Biochemist: The target is a PF11300 domain protein from Leptospira: MSKKEKRLSAFDENRPGGDDRNLVELDKDSNLVKLRNLHRSTIGAAMNTIRNAILTGEELVRIKSNLSHGKFIPYIESNKDFIGFDKRMASNYIRFYENRESIKEAKSIREALRMISDLNKSEKEINPVETKGEEPKIIYTRFKSGKPLNPKEKKILKEFLVGEKERILIAAKTKISEIEKDLNSI

The starting minibinder is: SDDDLTLDEKIWANTIDLINLLEEAPPGSPEELFQKFIEETFGDKIGNFTPEQLEIVEQMRQLFMEFAAIPNPSPDDKQEFFNKFMELAGKAQ

Structural biologist: All structures and outcomes here come from computation, not from experiment.

Biochemist: What do the binder changes D17S and P26W do in the first trial?

Structural biologist: The variant ranks worse than the starting design, which remains our baseline. Binder D17, in helix 1, lies against target S108 and I109 and hydrogen bonds to the backbone of I109 and R110. Serine is shorter and uncharged, so it may hold that backbone less well. Binder P26 is a loop residue without a consistent target contact. The variant cannot be placed reliably, and neither change can be blamed alone.

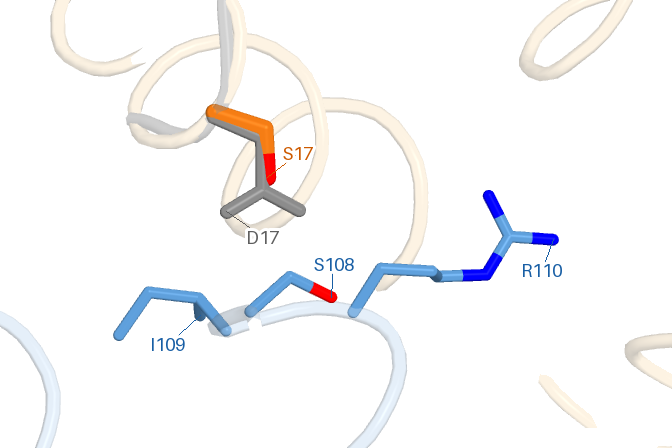
D17S overlaid on the earlier pose near target S108, I109 and R110, with the old side chain gray, the new one orange and target residues blue. These views use one predicted model apiece and draw its polar contacts as dashes; some don't hold up in repeat predictions, and the text doesn't count them.

Biochemist: What about L22F?

Structural biologist: Predicted affinity falls. Binder L22, in helix 1, has no regular partner on the target, and the variant's placement is uncertain. The larger ring might disturb the binder's own packing, but the contacts offer no explanation.

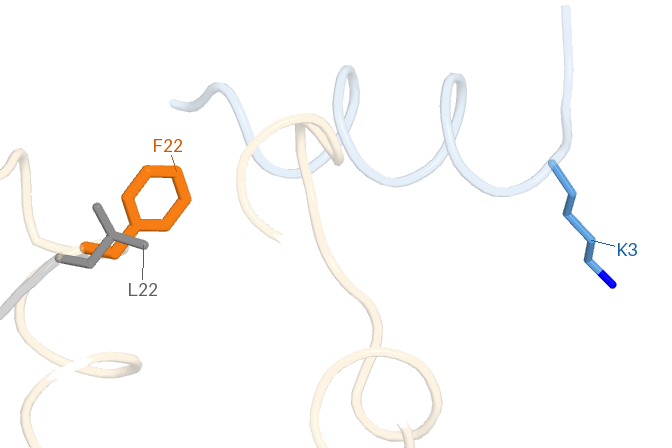
The binder's L22F change, shown with target K3.

Biochemist: And D2E together with D17F?

Structural biologist: That pair scores far below the baseline. Binder D2, in a loop, rests against target R114, and glutamate preserves its charge. Phenylalanine at binder position 17 is the more drastic swap, since its ring cannot take over aspartate's hydrogen bonds to the target backbone. That is a plausible cause, though there is no dependable model of the complex to support it.

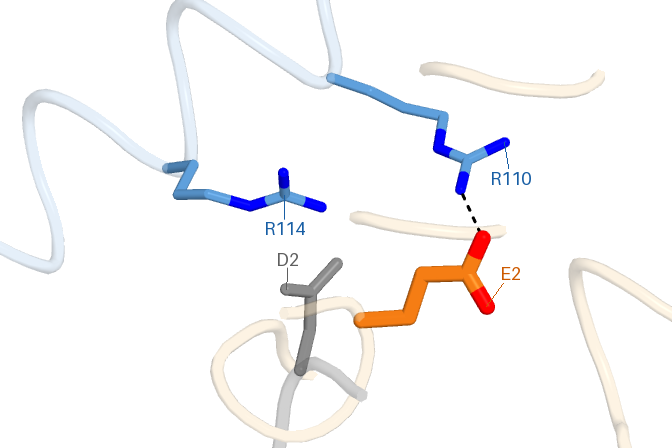
D2E on the binder, with target R110 and R114.

Biochemist: How does A25I fare?

Structural biologist: It ranks lower. Binder A25 sits in a loop and makes no lasting contact with the target. A branched isoleucine could strain that loop, but no clear binding arrangement emerges, so the reason stays open.

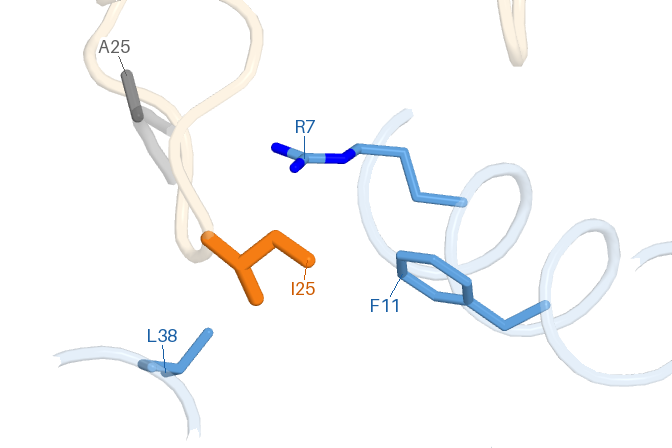
A25I laid onto the earlier pose, with target R7, F11 and L38.

Biochemist: What happens with D2Q and D17R?

Structural biologist: Predicted affinity falls sharply. Binder position 2 loses its negative charge beside target R114, and position 17 turns positive near target R110. Repulsion is a reasonable guess, although the complex is not modelled with confidence. Every variant replacing D17 has now done worse, but each carries a second change.

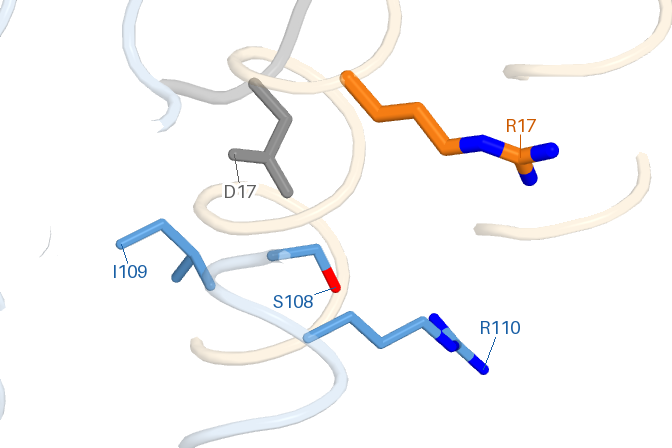
The binder's D17R change, with target S108, I109 and R110.

Biochemist: What does G90H do?

Structural biologist: It ranks better and becomes the baseline. Neither glycine nor histidine at this position in binder helix 5 touches the target consistently in this comparison, so contacts do not account for the gain. Glycine is a poor helix former, and replacing it may steady the helix.

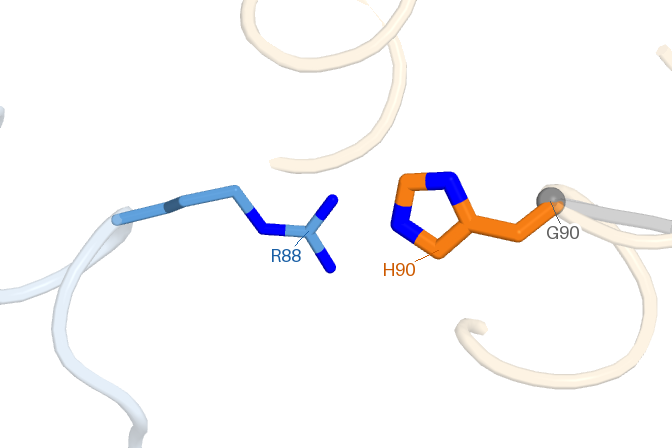
G90H near target R88, with the old binder laid onto the new pose.

Biochemist: How about K45Q with D76Q?

Structural biologist: The design ranks far lower than the new baseline. Binder K45, in helix 3, has no persistent target contact, whereas D76, in helix 5, forms a salt bridge with target R40. Neutral glutamine cannot supply that charge pairing, which may explain the drop. Still, the changes come together, and the variant's position on the target is unresolved.

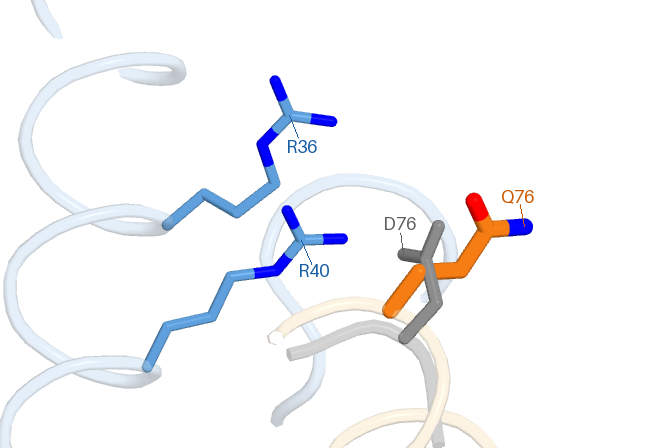
D76Q on the binder, with target R36 and R40.

Biochemist: Where do E9W and N14Y leave things?

Structural biologist: They score below the baseline. In binder helix 1, E9 forms a salt bridge with target R95, and N14 hydrogen bonds to target R110. The tryptophan instead hydrogen bonds to target N92 and lies against R95, L113 and I116, while the tyrosine simply leans on R110. Elsewhere, binder D17 gains a salt bridge to target R110, and binder D4 loses one to target K121. The added aromatic surface apparently does not repay the polar interactions given up.

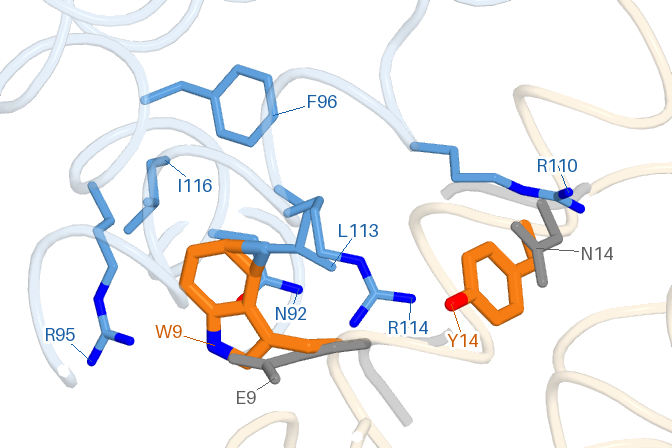
E9W and N14Y among target residues including N92, R95, R110 and L113.

Biochemist: What comes of W12F and N20H?

Structural biologist: Predicted affinity rises, and both helix 1 changes are carried forward. Binder F12 occupies the same largely hydrophobic pocket as the tryptophan, lined by target M89, N92, Y93, F96, I109 and L113. Binder N20 hydrogen bonds to target T49 and the backbone of T42. Histidine bonds to the backbone of target T42, I43 and A45, while nestling against A45, A46 and T49. Binder Q79 also gains hydrogen bonds to target R40 and the backbone of target F82. The smaller ring may seat more easily, or histidine may suit the exposed backbone better, but this trial cannot separate the two.

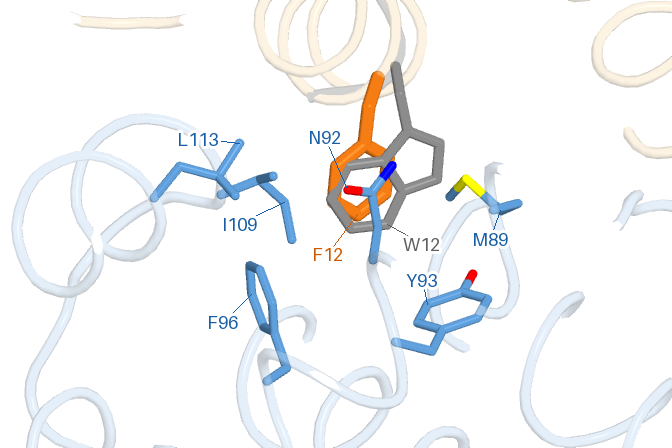
W12F surrounded by target M89, N92, Y93, F96, I109 and L113.

Biochemist: And D2L with Q79N?

Structural biologist: That variant ranks far worse. In this baseline, binder D2 forms a salt bridge with target R114, which leucine gives up. Binder Q79, in helix 5, has the hydrogen bonds just described and rests on target G84. Asparagine, one carbon shorter, only grazes that region, and binder P75 also loses contact with target R40. Reach probably matters at position 79, although the lost salt bridge could contribute too.

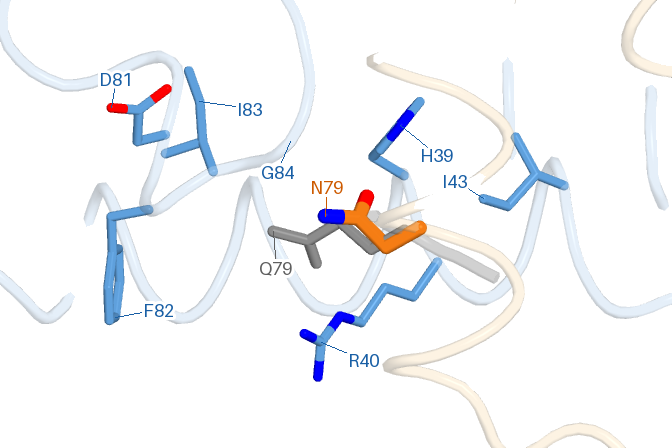
Q79N with nearby target residues, including R40, F82 and G84.

Biochemist: What is the result of G47R and N83S?

Structural biologist: The pair scores above the baseline, and both changes are kept. Binder position 47, in helix 3, has no stable target contact before or after. In helix 5, binder N83 merely rests against target G84, whereas serine hydrogen bonds to its backbone. A small hydroxyl side chain may suit the close approach that glycine allows. A salt bridge also appears between binder D3 and target R114, and neither change can take sole credit.

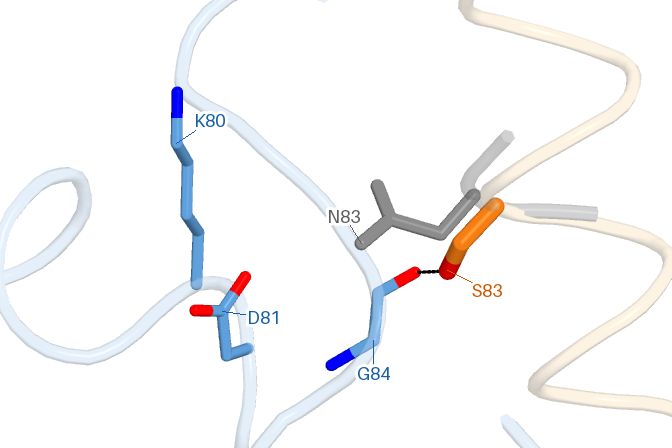
The binder's N83S change, with target K80, D81 and G84.

Biochemist: How does K78D turn out?

Structural biologist: Predicted affinity falls. Binder K78, in helix 5, hydrogen bonds to the backbone of target G44. Aspartate touches target I43 instead, and the binder shifts on the target. Lysine is long and can donate a hydrogen bond to a backbone carbonyl, so the short, acidic replacement probably lacks both the reach and the chemistry.

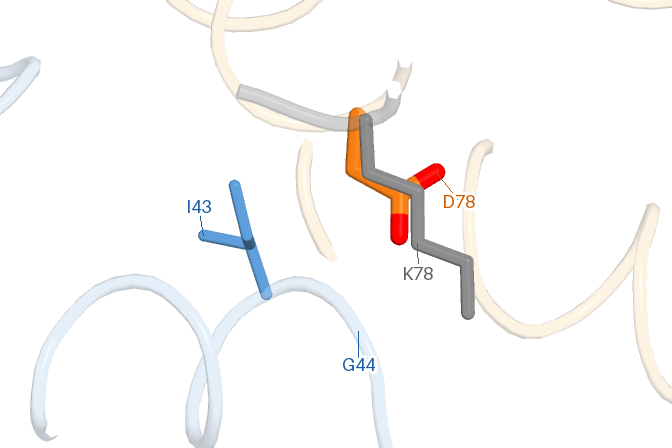
K78D on the binder, beside target I43 and G44.

Biochemist: What about F12E and I16W?

Structural biologist: They rank far lower. Binder F12 fills the hydrophobic pocket, and I16, a helical turn away, contacts target I43 and I109. Burying glutamate's charge is costly, and tryptophan may crowd the space that isoleucine fits. Either could disrupt the interface, but the prediction gives no trustworthy arrangement to inspect.

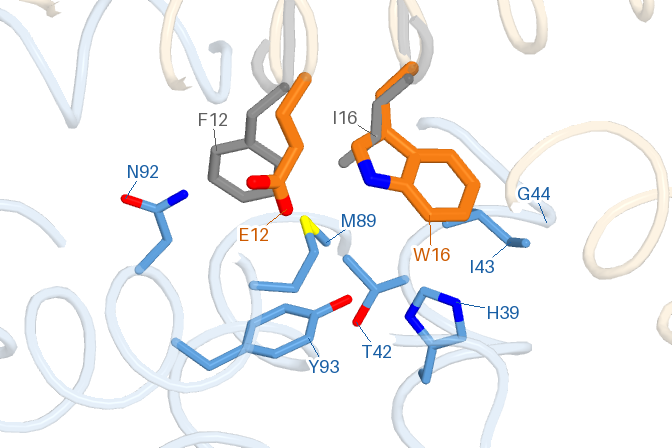
F12E and I16W overlaid on the earlier pose, with target residues including H39, I43, M89 and Y93.

Biochemist: What does P30E do?

Structural biologist: It ranks about the same, so the baseline keeps its proline. Neither residue at this position in binder helix 2 engages the target steadily. Target R114 trades a salt bridge with binder D3 for a hydrogen bond to the backbone of binder S1, with no evident net effect.

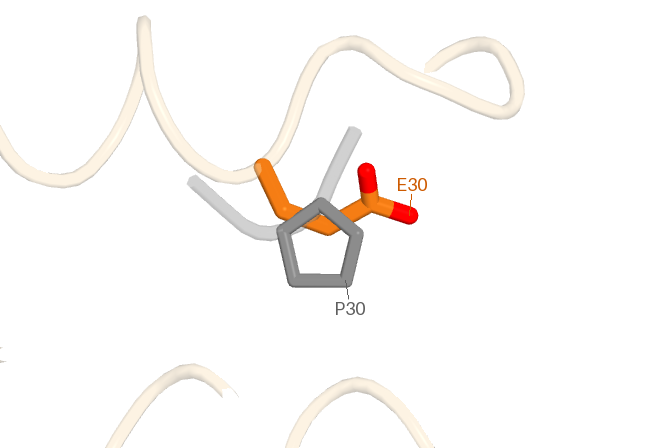
P30E on the binder, with no target residue close enough to be drawn.

Biochemist: And D3H with H20K?

Structural biologist: The design ranks worse. Binder D3, in the N-terminal loop, forms salt bridges with target R110 and R114, while histidine there finds no lasting partner. Lysine at binder position 20 keeps the hydrogen bonds to the backbone of target T42 and A45 and adds one to T49. However, it loses the bond to target I43 and the packing against A45 and A46. The missing acid, the missing ring or both may be responsible.

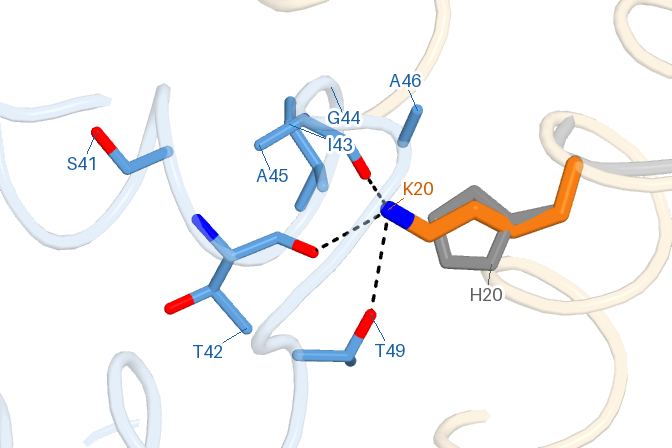
H20K near target T42, I43, A45, A46 and T49, with the old binder laid onto the new pose.

Biochemist: How do D8Q and F12Y compare with the baseline?

Structural biologist: Predicted affinity falls steeply. Binder D8, in helix 1, only brushes target R88, and glutamine makes fuller contact but removes the complementary charge. Tyrosine at binder position 12 retains target M89, N92 and I109 and picks up Y93, but loses F96 and L113. Binder L5 also leaves target R110, while binder D4 settles against target K121. The tyrosine's hydroxyl may be unwelcome in the pocket, though its effect is not isolated.

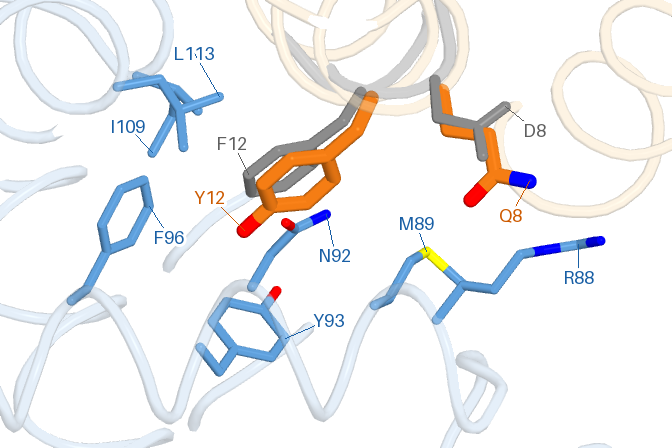
F12Y and D8Q with target residues including R88, M89, Y93, F96 and L113.

Biochemist: Which design is best overall?

Structural biologist: The one carrying W12F, N20H, G47R, N83S and G90H. It ranks far better than the start, and its interface is predicted with confidence. In this model, binder H90 does lie against target R88 and hydrogen bonds to it.

Its sequence is: SDDDLTLDEKIFANTIDLIHLLEEAPPGSPEELFQKFIEETFGDKIRNFTPEQLEIVEQMRQLFMEFAAIPNPSPDDKQEFFSKFMELAHKAQ

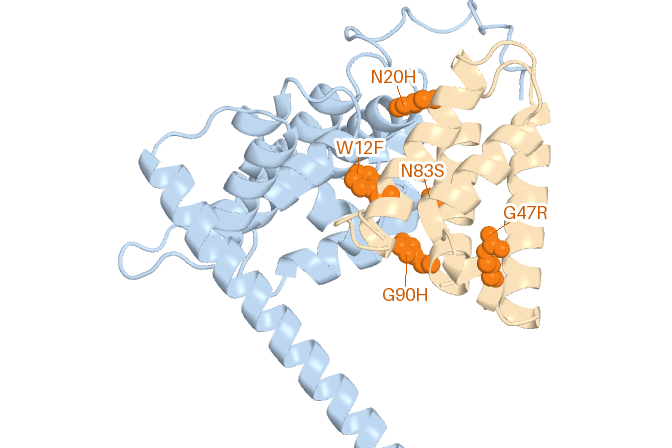
The whole final complex, with the target pale blue, the binder pale orange and side chains that differ from the start as orange spheres.

Biochemist: So what does this target want from a binder?

Structural biologist: The predictions favor a hydrophobic center carried by binder helices 1 and 5. Phenylalanine at position 12 sits among target M89, F96, I109 and L113, supported by the binder's nonpolar A13, I16, F82 and M86. Around that center, they favor side chains that hydrogen bond to the target's backbone: histidine at 20, lysine at 78, glutamine at 79 and serine at 83. Binder acids meet the target's basic residues, pairing D3 with R110 and R114, D4 with K121, E9 with R95, and D76 with R40. Binder D17 seems worth keeping, although it is not among the final contacts, and histidine is preferred to glycine at 90.

The predictions argue against a charge or hydroxyl at binder position 12, bulky aromatics at 9, 14 and 16, shorter side chains at 78 and 79, removing the interface acids, and extra bulk at 22 and 25. Many of these preferences rest on paired changes, so they are less certain for any single position.